User: The target is a DUF4298 domain-containing protein from Tissierellia.

Target sequence: MSDARERMEKAKETYAEVVKDNEQLRTTVSFLREAAARLEPLAQYYFEEWLEDLTDLEETEYENEIMNEDAIYTEIADQYELMKQILLIAAKYINDERSY

Starting nanobody, numbered sequentially: EVQLVESGGGLVQPGGSLRLSCAASGRIDGTRLVGWFRQAPGKGRELVASIFTLNDRTYYPDSVEGRFTISRDNAKRMVYLQMNSLRAEDTAVYYCAAVIRDSSGRASLYWGQGTQVTVSS

This is the structural model for those sequences.
């Protein structure tokens, strides 16, 4: 009798934590979409215009932090790697957790 | 020291084809972005193709879209520009340029010496 109460009270604590986690997960889904959308015009600039602009500007006195050859690349590559990690986490969750 | 060397330029008739090659040598840790540029006498330098090495996404300006194709062979450290349906206005010196991370861990922009392409009857 008292063991059942103790077990359910402990489960309720975990339940409350899971409710908060699900609220955060809904926010995270929106953020992933927004972050990808913000990166896309920067990536497009890098593919289509950046190299030409860099070559035109490097012989001038103009300075900009994104003239650093790794600046834009690093952010594109980092987001790509993070998205792969997120994909693997989600795929494992769906496959592993559902087999219970 | 990283070096880029172009080859494959020459004289070709209008409507003809040429394949340019860009060979990279030296201690290379990774290649980020590769572009082909051209410069005609009295004109500015113009990007005609680029390739992003993470996912091989390519870009071409309208002036060459559908006629030029950039590709790479990472194992051979080669980047190619296939030029088809060549026109007199394609006459220029063609350069490869690449953002390359060398063994020091820093990326820098490298240029080849250029190869002349002349389209004339």

Expert: All structures and binding changes here are computational predictions, not observations.

User: Is my colleague right that V34A/S108K binds the target more poorly than our reference, the starting nanobody?

Expert: No, predicted binding is comparable, so the reference stays. Binder V34 has no steady target contact, and S108 only grazes target E69. Lysine could suit that acid, but the variant's placement is too uncertain to tell.

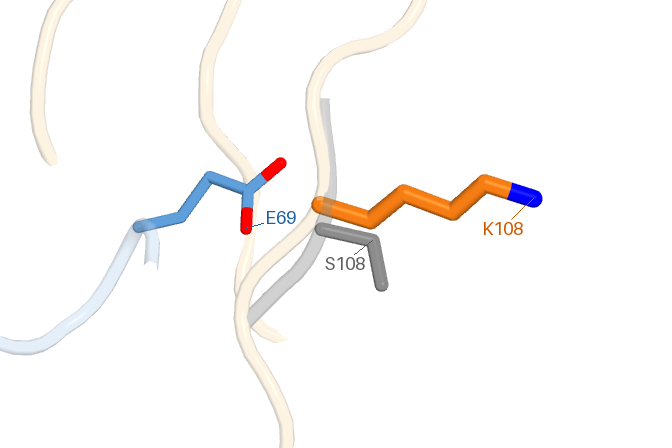
S108K near target E69, with old side chains gray, new ones orange and target residues blue. Only one of the repeated predictions is pictured each time, with dashes for its possible hydrogen bonds; a bond that most other predictions lack is treated as absent in the text.

User: Could L54I/Y59R give the binder a tighter hold?

Expert: No, the predicted hold is looser. In CDR2, L54 brushes target A77 and Y59 rests against target E48. Arginine might pair with that glutamate, but no reliable pose emerges, leaving the loss unexplained.

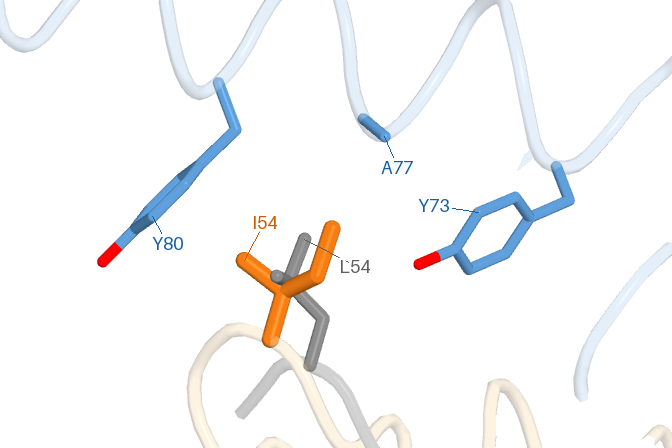
L54I beside target Y73, A77 and Y80.

User: Is R101M/L109I a stronger binder?

Expert: No, it is predicted to be weaker. In CDR3, R101 lies near target D70 and L109 leans on target L51. Losing the charge or reshaping the leucine could matter, though the new contacts are uncertain.

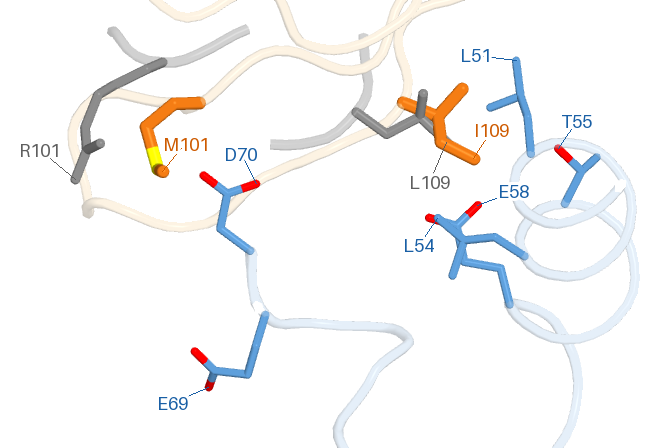
R101M/L109I with target L51, E69 and D70.

User: Does G35S/R57T/R101Y bind worse than the reference?

Expert: Yes, the model has it binding worse. Binder G35 skims target L51, while R57 forms a salt bridge with target E40 and lies against F47. Removing R57 and R101 may weaken attraction to this acidic surface, but there is no dependable pose to check.

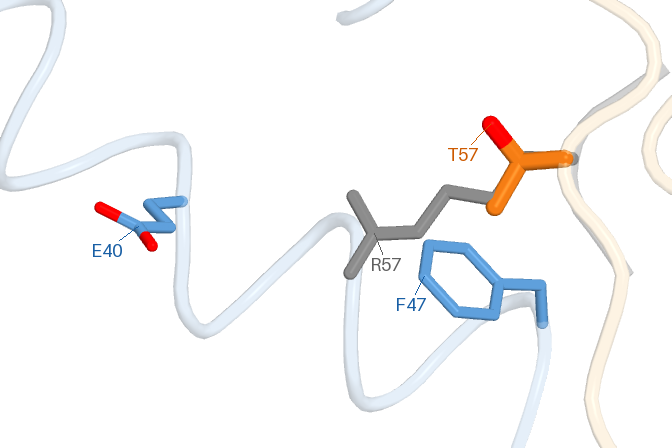
R57T near target E40 and F47.

User: My colleague expects L33W/F52V/V99N to bind more poorly. Is that so?

Expert: No, computed binding is comparable, and the reference stays. In CDR1, L33 sits against target Y46, W50 and L51; W33 instead hydrogen-bonds to Y46 and meets F47 and Y73. Binder F52 covers target Y46, F47, Y73 and I76, of which valine keeps only F47. N99 trades valine's packing on target W50 and E69 for a hydrogen bond to E69.

The pose shifts, and the framework lets go of target E52. The larger residue at 33 may compensate for the smaller one at 52.

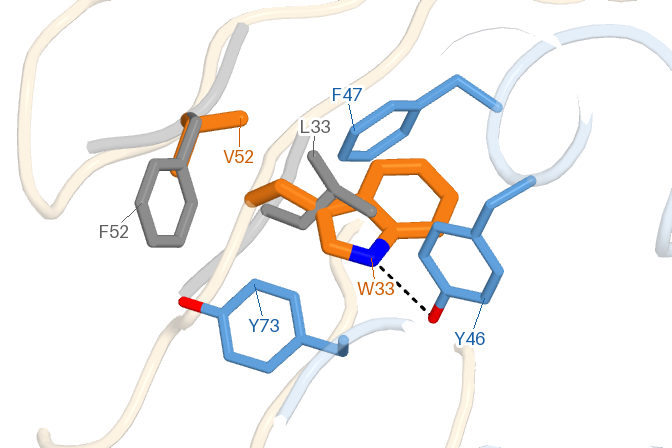
L33W/F52V with target Y46, F47 and Y73, the old binder laid onto the new pose.

User: Could F52Y/L109V tighten the hold?

Expert: No, a looser hold is expected. Tyrosine adds a hydroxyl where F52 meets a largely hydrophobic target patch, and valine shortens the side chain resting on target L51. Either could cost something, but the pose is unresolved.

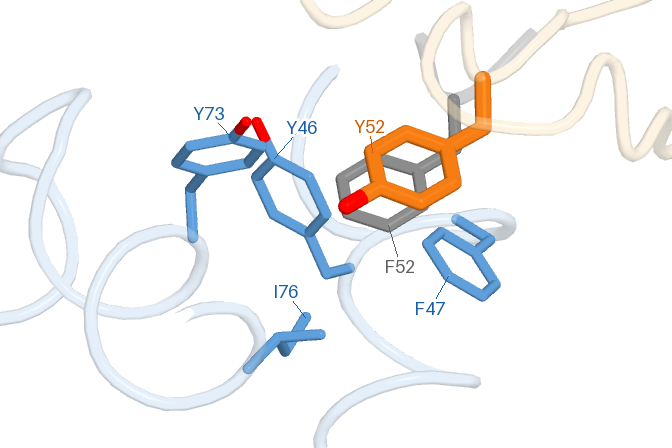
F52Y among target Y46, F47, Y73 and I76.

User: Is F52D/Y59V/A107P a stronger binder?

Expert: No, weaker by prediction, with no trustworthy pose. Aspartate puts a charge where F52 meets the target's aromatic rings, valine removes the ring beside target E48, and proline constrains the backbone by target E69. Any of these could contribute.

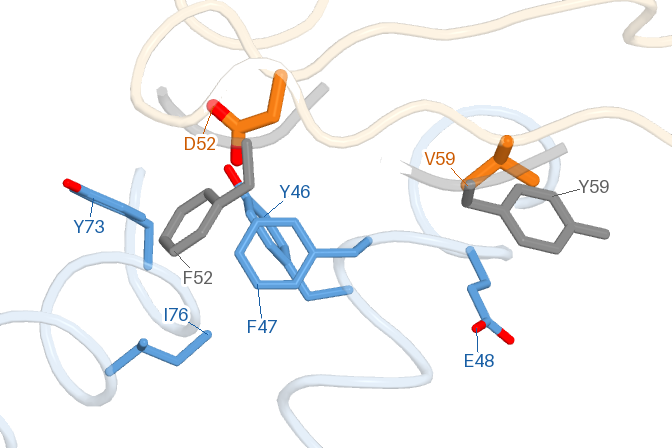
F52D/Y59V with target Y46, F47, E48, Y73 and I76.

User: Is the binder worse after G35K/Y59H/L109K?

Expert: No, it is modelled to bind about the same, so the reference stands. Binder G35 and L109 border target L51, and Y59 meets E48. Lysines might find nearby acids, but the placement is too doubtful to explain the tie.

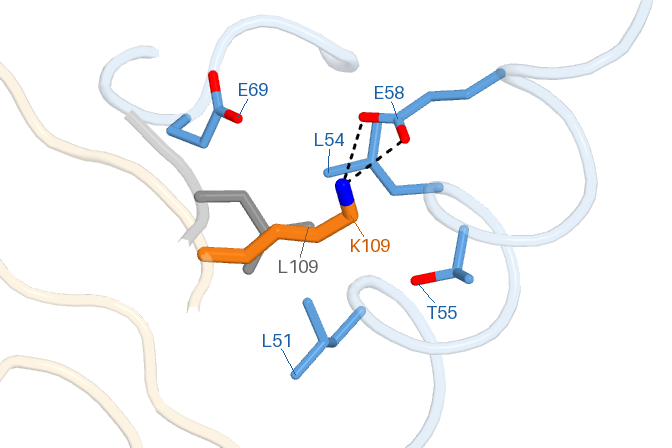
L109K near target L51, E58 and E69.

User: Does L33S/Y59F/L109Q bind more poorly, as my colleague thinks?

Expert: Yes, the prediction agrees with your colleague. Both leucines touching target L51 become polar, and Y59 loses its hydroxyl. Reduced hydrophobic packing is a plausible cause, although no clear pose supports it.

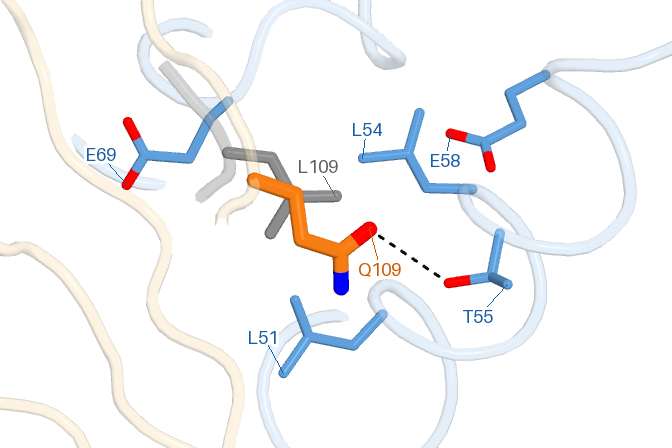
L109Q beside target L51, L54 and T55.

User: Could R32H/S50T give a tighter hold?

Expert: Yes, a far tighter predicted hold, and this becomes the reference. In CDR1, histidine exchanges arginine's salt bridge with target D70 for a hydrogen bond, still resting on Y73. In CDR2, threonine keeps serine's hydrogen bond to the backbone of target F47. Binder A107 also gains a backbone hydrogen bond to D70.

The compact ring may let the loops settle better, but this round cannot divide the credit between the replacements.

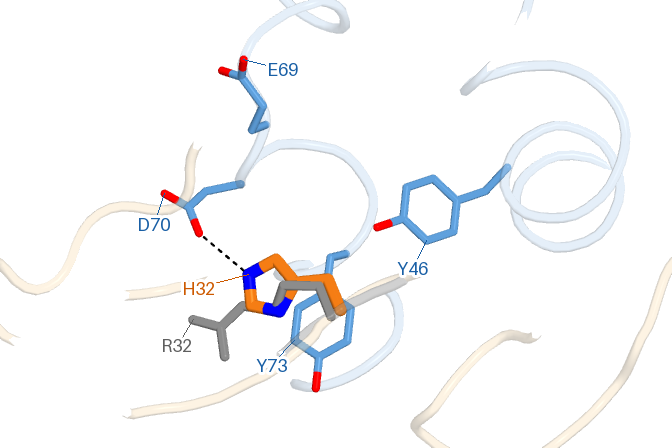
R32H with target Y46, E69, D70 and Y73.

User: Is L54F/R106H a stronger binder?

Expert: Yes, it is predicted to be stronger and is the new reference. Binder L54 now rests on target Y80, whereas phenylalanine spreads across Y73, I76, A77 and Y80. Position 106 only grazes target D70 with either residue.

The broader hydrophobic contact probably explains the gain, which comes even though binder R57 and R101 lose salt bridges to target E40 and D70, respectively.

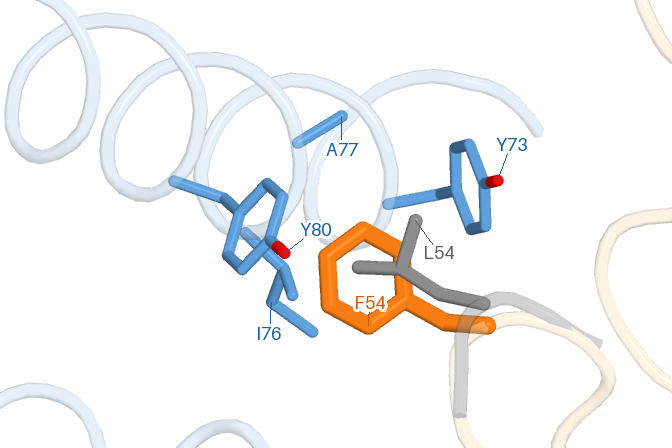
L54F against target Y73, I76, A77 and Y80.

User: Does H32Y/Y59F/V99I bind worse than the reference?

Expert: No, it binds better in the model, so all three carry forward. Y32 keeps the hydrogen bond to target D70 and the contact with Y73, and also presses against D70. F59 lies on target F47 and E48 as tyrosine did. I99 adds target L51 to valine's contacts with W50 and E69, while binder L109 eases off L51. Fuller packing at 32 and 99 may be responsible.

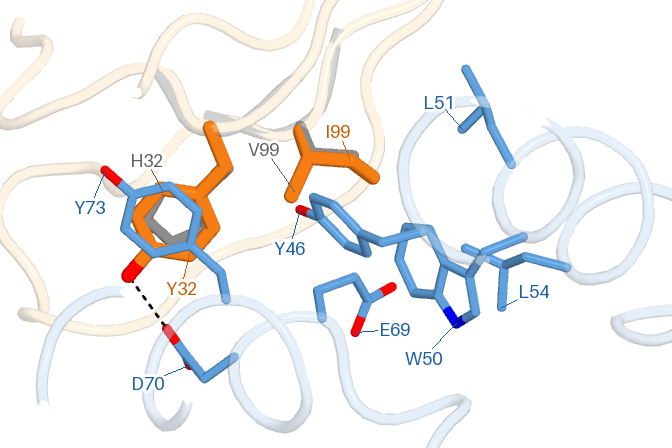
H32Y/V99I with target W50, L51, E69, D70 and Y73.

User: My colleague suspects I99K/L109Y binds more poorly. Does it?

Expert: Yes, far more poorly by prediction. Lysine brings a charge to where I99 nestles against target W50 and L51, and tyrosine adds bulk where L109 has only glancing contacts. Charge burial or crowding could be the cause, but the pose is unreliable.

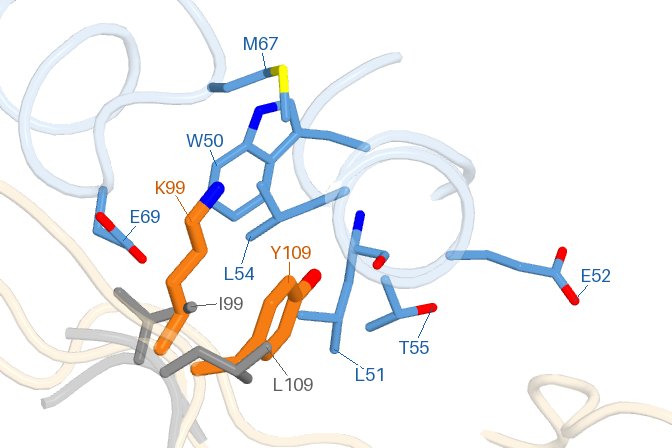
I99K/L109Y near target W50, L51, T55 and E69, the variant laid onto the earlier design's pose.

User: Could F54L/I99V tighten the hold?

Expert: No, the computed hold loosens. Binder L54 merely brushes target Y73, I76 and A77 and misses Y80, while V99 no longer reaches target L51. Binder R57 regains its salt bridge to E40 and L109 returns to L51, apparently without making up the difference. This supports the larger side chains as a pair.

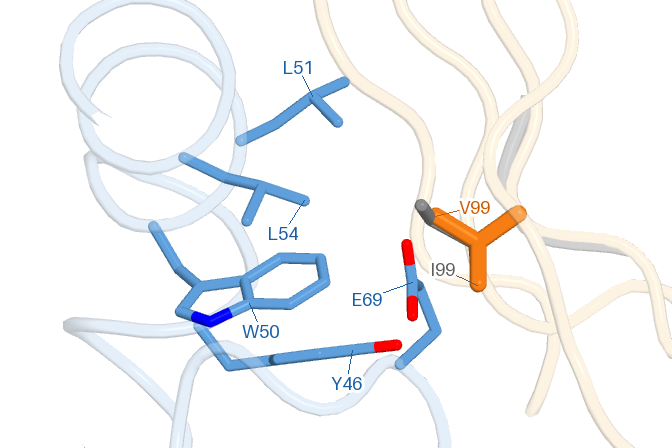
I99V beside target W50, L51 and E69.

User: Is Y32K/F59I/S108G a stronger binder?

Expert: No, it is expected to be far weaker. The binder gives up the ring against target D70 and Y73 and the one against F47 and E48, while glycine may loosen CDR3 near target E69. With no convincing pose, these remain possible reasons only.

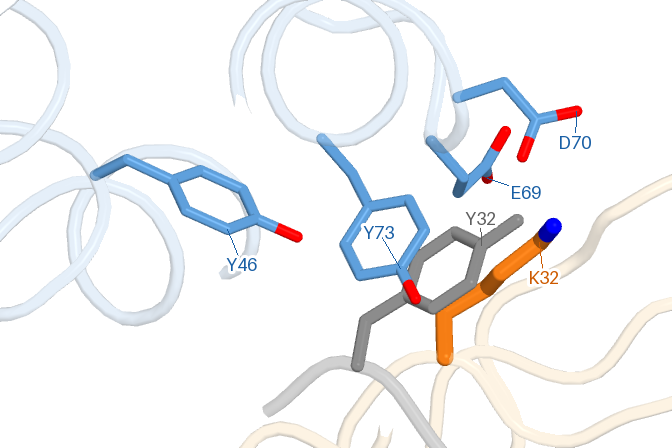
Y32K near target Y46, E69, D70 and Y73.

User: Is the binder worse after L33Q/L109H?

Expert: Yes, far worse in the prediction. Binder L33 contacts target Y46, F47, W50 and L51; glutamine keeps only Y46, hydrogen-bonding to its backbone. H109 turns glancing contacts into packing on target L54 and E58 and hydrogen bonds to E58 and E69. Meanwhile, framework F37 leaves target T55 and L47 leaves target E52. The new polar bonds seem unable to repay the lost packing.

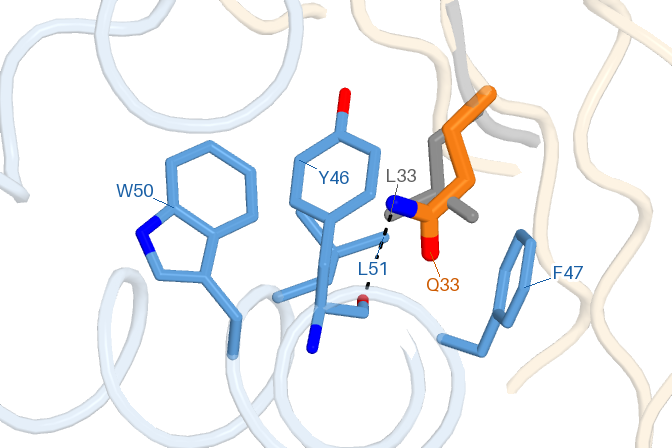
L33Q with target Y46, F47, W50 and L51.

User: Which design is best overall, and what does this target want?

Expert: The best is the design from round 12, carrying R32Y/S50T/L54F/Y59F/V99I/R106H. It is predicted to bind far better than the start, with moderate confidence in its interface.

Its sequence: EVQLVESGGGLVQPGGSLRLSCAASGRIDGTYLVGWFRQAPGKGRELVATIFTFNDRTFYPDSVEGRFTISRDNAKRMVYLQMNSLRAEDTAVYYCAAIIRDSSGHASLYWGQGTQVTVSS

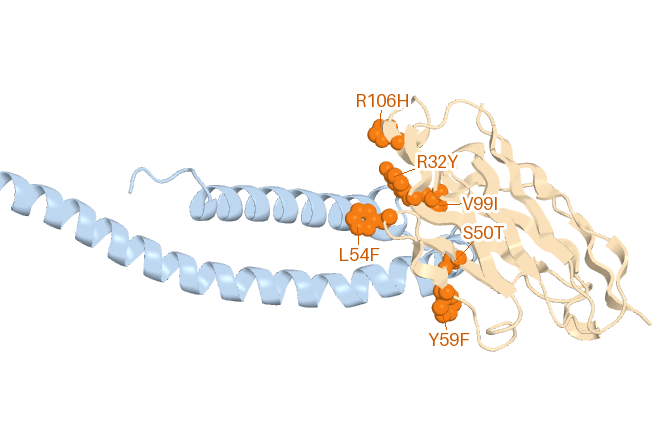
The final complex, target pale blue and binder pale orange, with side chains that differ from the start as orange spheres.

The predictions favor hydrophobic coverage of the target's helices: binder L33 and I99 against W50 and L51, F52 against Y46, F47, Y73 and I76, F54 reaching A77 and Y80, and F59 over F47 and E48. Framework F37, L47 and W111 extend the contact around target E52 and T55.

They also favor hydrogen bonds from uncharged groups, with binder Y32 and the A107 backbone engaging target D70, and T50 engaging the backbone of target F47. Although the target is acidic, salt bridges appear dispensable.

The predictions argue against small or flexible polar residues at binder position 33, charges at 52 or 99, lysine at 32, and shrinking 54 and 99 together. These cautions all come from combined replacements, so no single one is established as the cause.